Scientist: The surface this nanobody covers is a largely helical patch of arsenate reductase (glutaredoxin).

The target sequence: MKTVLFACVHNAGRSQMAAAWFNAMSDPSKARAISAGTQPGPGVHPEVLVTMAEVGIDLSSAKPQRLTDDLARQAMLLVTMGCGEVCPVVPGLRREDWPLEDPKGKPVERVRQIRDAVRARVAELVSREGWAAALTGDAG

The starting nanobody: QLQLVESGGGLVQAGGSMRLSCAASGSTGKLLMGWHRQAPGKQRELVAAILGEVELLDDSVKGRFTISRDNTKNTVYLQMNSLKVEDTAVYYCARTGRDLLSEMYWGQGTQVTVSS

The predicted pose of the binder on its target:
């Protein structure tokens, strides 16, 4: 099982969305996602909680956490979303940067657009890597 | 089968207040509940949402509207103060399902008309 780490500054928006979408789309026997922030905030942003709940993803128990070397060493891929300069360097760790807009304080329609852009990026990643879950009750 | 029934709409003068109620046939405590509105010729838009203790209000109604929930009655409320003519719309109560890609469940709607 492979681990992907999604990171942003506060771990309260983009990285929470990305990890949740990843774990919803990936085969749990092949890959999972965790998320962290370089300066974790007190909780997931309300506009993120609401817009993710609109699509059936419950983030009410999600807690922002600090990006540490231990978390980075668990991962085979680090995806950064606005925190790249302060993220730890781990030898051999693959990195990608996804330049996605920060949802904090944005109107709900804009947050939905960001949510869906994150979904599209995650869908491409799980497909490209061969980690996609079987949908709709096939022999999974 | 979860059913949502709105009440409390009607005619009110600008500057007035009104409280909408949404009675649910089942528990709403862990679900995203919300109020949406649709003015004639416009798309349905989110006005307010509540998820657990988290509340979110659209910018157009912040400071004027409040959303709340009474879990003992399975009822969600929208308190609307300082009403404006542009608040005129059919107001719908809504909730999400539990599954990814779940449909929104909608009430029948209640008309709110704000006269000048």
């Amino acid at each position: 099982m492979k681990t992907v780490l999604f990171a942003c500054v506060h771990n309260a928006g983009r990285s929470q969305m990305a990890a949740a979408w990843f774990n919803a789309m990936s085969d749990p026997s092949k890959a999972r996602a965790i998320s962290a922030g370089t300066q974790p905030g007190p909780g997931v942003h309300p506009e993120v909680l609401v817009t993710m709940a609109e699509v059936g993803i419950d983030l009410s128990s999600a807690k922002p956490q600090r990006l540490t070397d231990d978390l980075a060493r668990q991962a085979m891929l680090l995806v950064t979303m606005g925190c790249g300069e302060v993220c730890p360097v781990v030898p051999g760790l693959r990195r990608e940067d996804w330049p996605l807009e920060d949802p904090k304080g944005k109107p709900v329609e804009r947050v939905r657009q960001i949510r869906d852009a994150v979904r599209a990026r995650v869908a491409e990643l799980v497909s490209r890597e061969g980690w996609a879950a079987a949908l709709t009750g096939d022999a999974g | 089968q979860l059913q949502l029934v709105e009440s409390g709409g009607g005619l009110v003068q600008a500057g007035g207040s009104m409280r909408l109620s949404c009675a649910a046939s089942g528990s709403t405590g862990k679900l995203l509940m919300g109020w949406h509105r649709q003015a004639p010729g416009k798309q349905r838009e989110l006005v307010a949402a509540i998820l657990g203790e988290v509340e979110l209000l659209d910018d157009s109604v912040k400071g004027r509207f409040t959303i709340s929930r009474d879990n003992t009655k399975n009822t969600v409320y929208l308190q609307m103060n300082s009403l404006k003519v542009e608040d005129t719309a059919v107001y719908y109560c809504a909730r999400t399902g539990r599954d990814l890609l779940s449909e929104m469940y909608w009430g029948q709607g209640t008309q709110v008309t704000v006269s000048s």

Colleague: Numbering runs sequentially along each chain, without an antibody scheme. Every structure and binding effect we discuss is computed, not measured.

Scientist: Binder Leu56, in CDR2, rests against target Glu47, Val50 and Val108. Briefly, what does L56Y do to binding?

Colleague: Impairs it, by prediction, so the starting design remains the incumbent. No reliable pose emerges; tyrosine may be too bulky here.

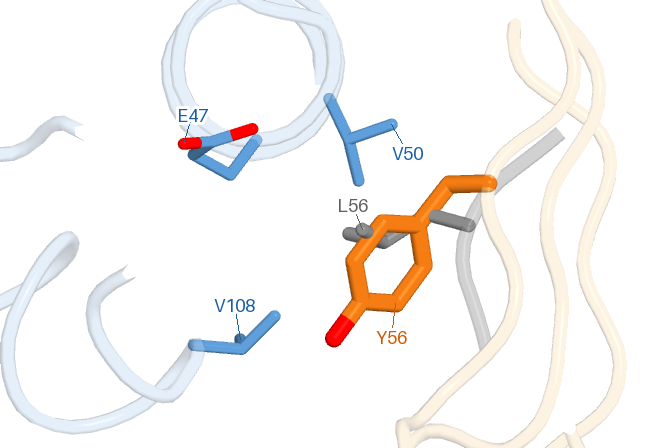
L56Y, with the old side chain gray, the new one orange, and target Glu47, Val50 and Val108 blue. Only one of the repeated predictions is pictured each time, with dashes for its possible hydrogen bonds; the discussion ignores those that don't recur across predictions.

Scientist: Binder Val54, also in CDR2, touches target Pro46 and Leu49. Which way does V54I shift affinity?

Colleague: Downward, in the prediction. The binder cannot be placed with confidence, so it is only a guess that the extra carbon crowds the helix.

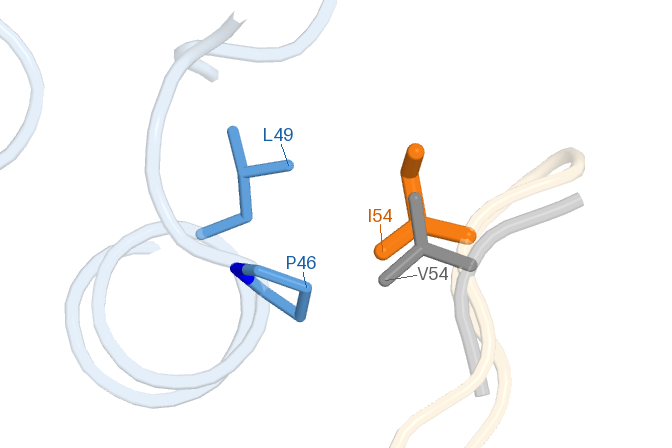
V54I beside target Pro46 and Leu49.

Scientist: I'm thinking about L56F, replacing the leucine against target Glu47, Val50 and Val108. Worth it?

Colleague: Probably not; binding is predicted to fall sharply, with no dependable pose. Phenylalanine lacks tyrosine's hydroxyl, which suggests the ring itself fits poorly.

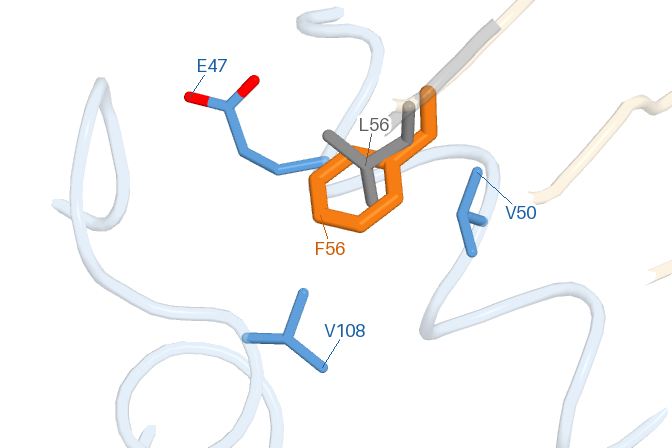
L56F with target Glu47, Val50 and Val108.

Scientist: In CDR3, binder Leu100 lies against target Trp21. Does L100Y make the association less stable?

Colleague: No, predicted stability is about the same, and the incumbent stays. Tyrosine only grazes target Val55, Gly56 and Ile57, apparently offering no advantage.

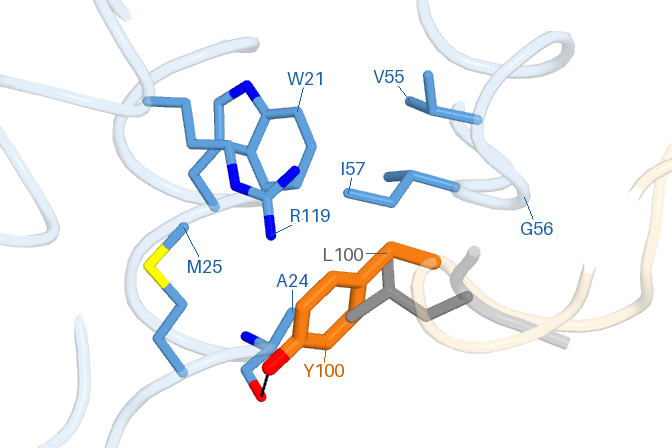
L100Y among target residues including Trp21, Val55, Gly56 and Ile57.

Scientist: Back to binder Leu56, on target Glu47, Val50 and Val108. Would L56I raise or lower binding relative to the incumbent?

Colleague: Lower it greatly, the prediction says, and the pose is uncertain. Isoleucine is the same size but branches nearer the backbone, so shape probably matters.

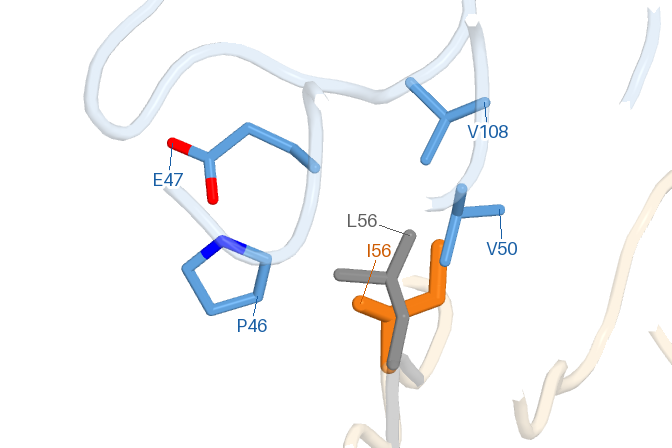
L56I with target Pro46, Glu47, Val50 and Val108.

Scientist: Binder Asp99, in CDR3, just brushes target Val55 and Gly56. What would you expect D99R to do to binding, if anything?

Colleague: Strengthen it greatly, by prediction; this design becomes the incumbent. Arg99 meets the target's terminal Gly140, while binder Leu101 gains contacts with target Val55 and Arg119. Positive charge may suit the chain's end, or the loop may simply settle better.

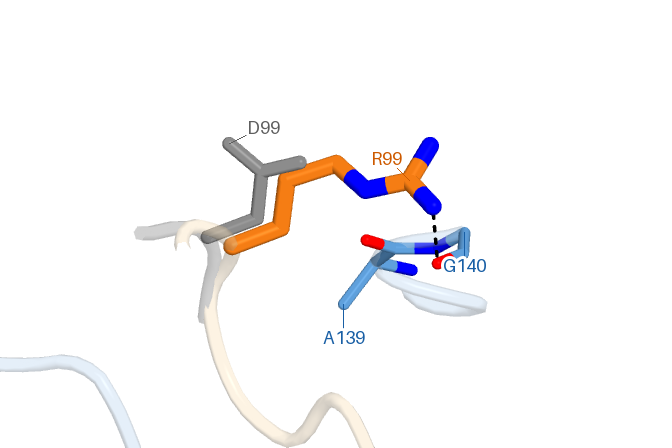
D99R near target Ala139 and Gly140.

Scientist: With Arg99 in place, binder Leu56 touches target Glu47 and Val50. Briefly, L56I and binding now?

Colleague: It impairs predicted binding, so leucine stays. Isoleucine keeps target Val50 but trades Glu47 for Pro46, perhaps sitting less snugly on the helix.

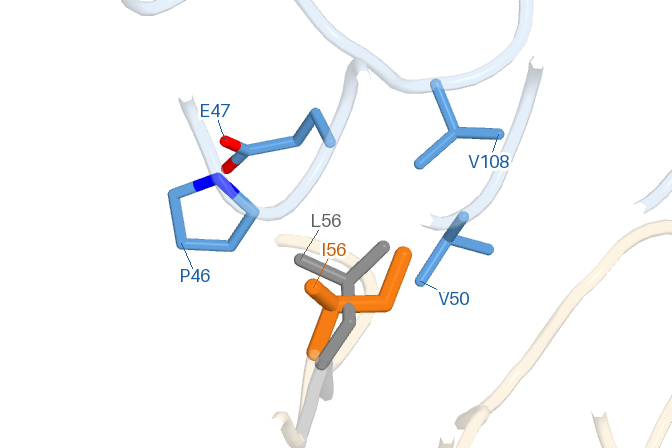
L56I in the Arg99 binder, with target Pro46, Glu47, Val50 and Val108.

Scientist: Binder Leu57, in CDR2, has no lasting target contact. Predict the direction in which L57Y moves affinity.

Colleague: Upward; affinity is expected to rise, and L57Y joins D99R in the incumbent. Tyrosine makes no lasting contact either, so the contacts don't explain the gain.

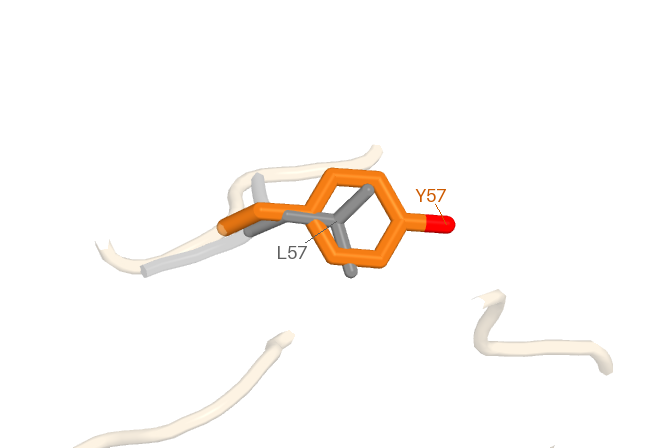
L57Y, with no target residue close enough to draw.

Scientist: Binder Leu56 now lies against target Pro46, Glu47 and Val50. Is L56I worthwhile in this setting?

Colleague: Probably not; a steep fall in binding is predicted, without a trustworthy pose. The adopted changes apparently do not accommodate isoleucine's branching.

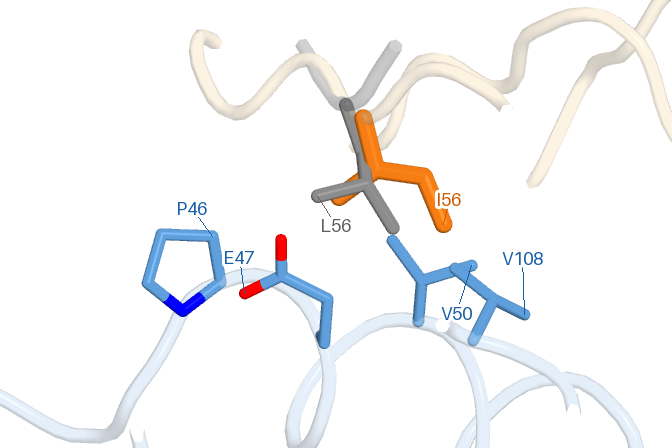
L56I in the D99R/L57Y binder, with target Pro46, Glu47, Val50 and Val108.

Scientist: Binder Leu31, in CDR1, makes no consistent target contact. Does L31Y destabilize the association?

Colleague: Yes, the modelled association is far less stable. Tyrosine doesn't engage the target either, but binder Leu51 loses target Ala53, binder Thr96 loses its hydrogen bond to that alanine's backbone, and binder Leu101 leaves target Trp21. The larger ring may displace neighboring loops.

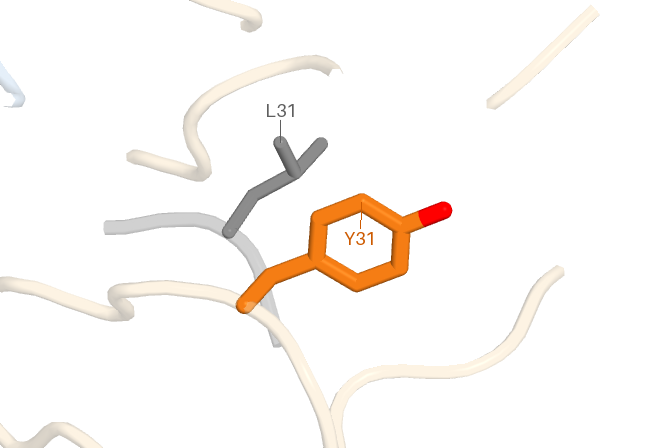
L31Y, with no target residue within drawing range.

Scientist: Would L56M, replacing the leucine on target Pro46, Glu47 and Val50, raise or lower binding?

Colleague: Lower it substantially, by prediction, leaving the pose unresolved. Methionine is hydrophobic too, but its longer, flexible chain may not reproduce leucine's fit.

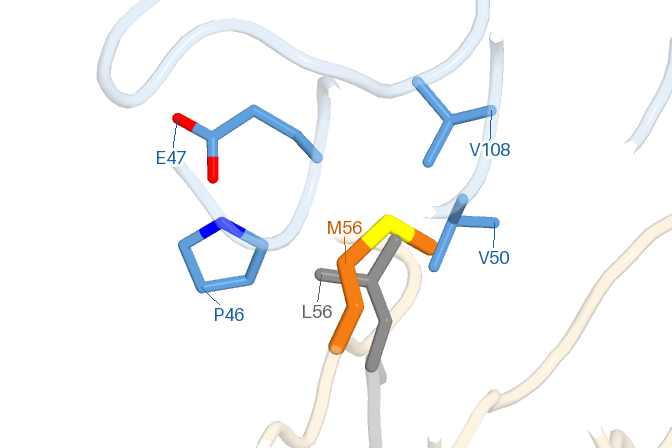
L56M with target Pro46, Glu47, Val50 and Val108.

Scientist: Binder Leu32, in CDR1, covers target Val50, Ala53 and Glu54. What do you expect from L32K?

Colleague: Much weaker predicted binding, with no convincing pose. Although target Glu54 offers an opposite charge, burying lysine beside valine and alanine is probably costly.

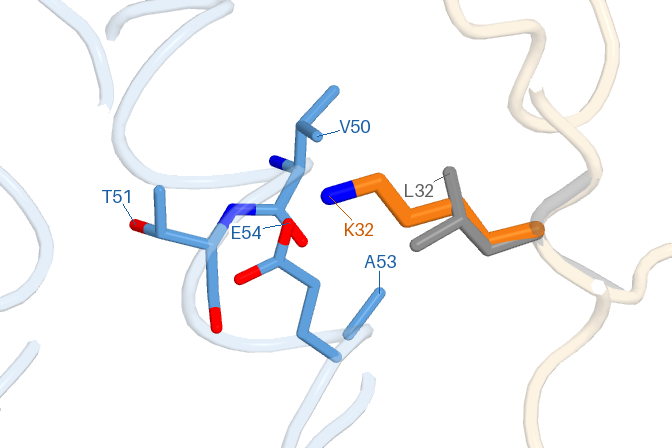
L32K laid onto the earlier design's pose, with target Val50, Thr51, Ala53 and Glu54.

Scientist: Binder Leu51, in CDR2, touches target Leu49 and Ala53. In brief, how does L51F affect binding?

Colleague: It is predicted to impair it. Phenylalanine keeps target Ala53 and swaps Leu49 for Asp58. Binder Lys30 gains a salt bridge to target Asp58 and a hydrogen bond to target Ser60, but binder Thr96 loses its bond to the target's Ala53 backbone. The new contacts seemingly don't repay those losses.

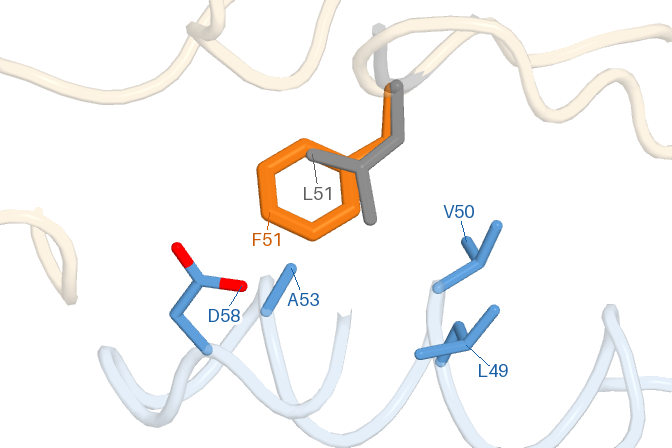
L51F with target Leu49, Val50, Ala53 and Asp58.

Scientist: In the incumbent, Leu100 rests on target Ile57. Which way does L100R move affinity?

Colleague: Downward; a large drop is predicted. Arginine finds no steady partner. Binder Leu101 loses target Trp21 and its backbone hydrogen bond with target Val55, and binder Thr96's bond to target Ala53 goes too. A charge on this hydrophobic patch may unseat CDR3.

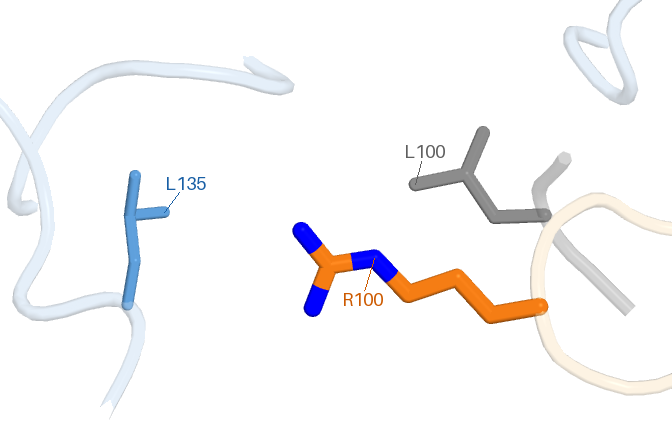
L100R, with the old binder laid onto the new pose and target Leu135 drawn.

Scientist: Consider L32T, replacing the leucine over target Val50, Ala53 and Glu54. Worth making?

Colleague: Probably not; computed binding falls steeply, and no pose is reliable. Threonine is shorter and, like lysine, more polar, so both may forfeit leucine's hydrophobic cover.

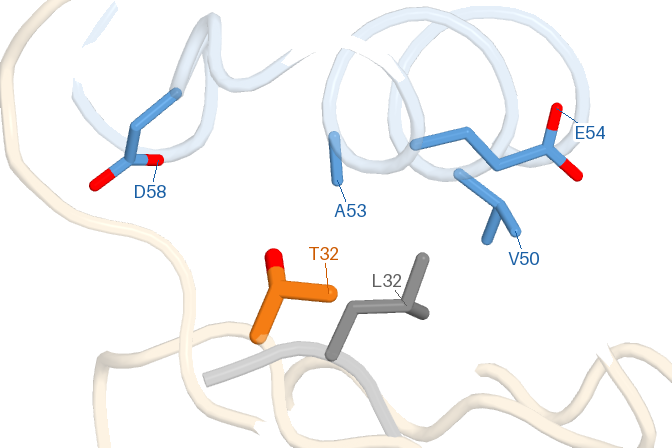
L32T with target Val50, Ala53, Glu54 and Asp58.

Scientist: Binder Gly97, in CDR3, has no persistent target contact. Does G97P make the association less stable?

Colleague: No, it is predicted to become more stable, and the change is kept. Binder Pro97, Thr96 and Met104 gain packing against target Glu54, and Thr96 also against target Ala53. Meanwhile binder Leu32 releases target Glu54, and binder Leu51 leaves target Leu49 and Ala53. Proline may stiffen CDR3 in a shape that suits the helix.

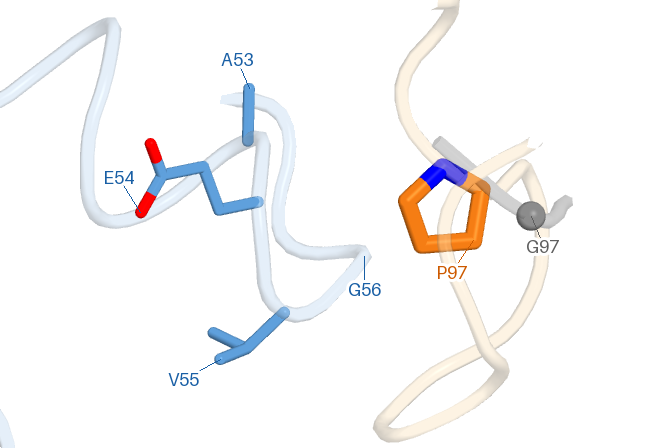
G97P with target Ala53, Glu54, Val55 and Gly56.

Scientist: Which design comes out best overall?

Colleague: L57Y/G97P/D99R, predicted to bind far better than the start, with a confidently modelled interface. Its sequence: QLQLVESGGGLVQAGGSMRLSCAASGSTGKLLMGWHRQAPGKQRELVAAILGEVELYDDSVKGRFTISRDNTKNTVYLQMNSLKVEDTAVYYCARTPRRLLSEMYWGQGTQVTVSS

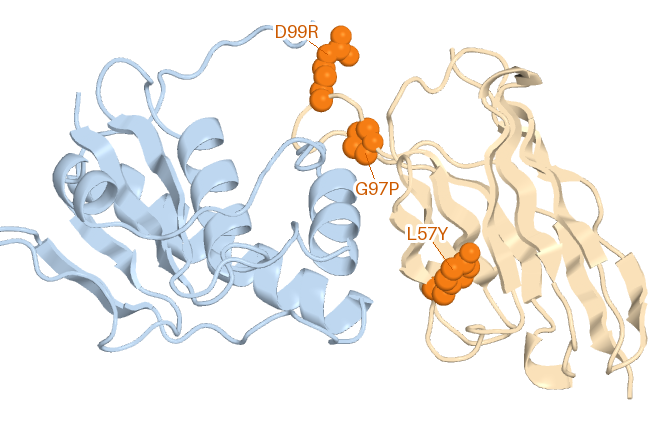
The final complex, target pale blue and binder pale orange, with the L57Y/G97P/D99R side chains as orange spheres.

Scientist: So what does this target want from a binder?

Colleague: The predictions favor closely fitting aliphatic side chains along the target helix from Pro46 to Ala53, supplied by binder Leu32, Ala49, Val54 and Leu56, with framework Leu46 on target Val108. In CDR3, they favor Leu100 and Leu101 around target Trp21, a backbone hydrogen bond from Leu101 to target Val55, and a rigid Pro97 joining Thr96 and Met104 on target Glu54. They also prefer arginine to aspartate at binder position 99 and, for unclear reasons, tyrosine at 57.

In the binder, they disfavor rings, isoleucine or methionine at 56, polar residues at 32, arginine at 100, and added bulk at 51, 54 or even 31, which has no steady target contact.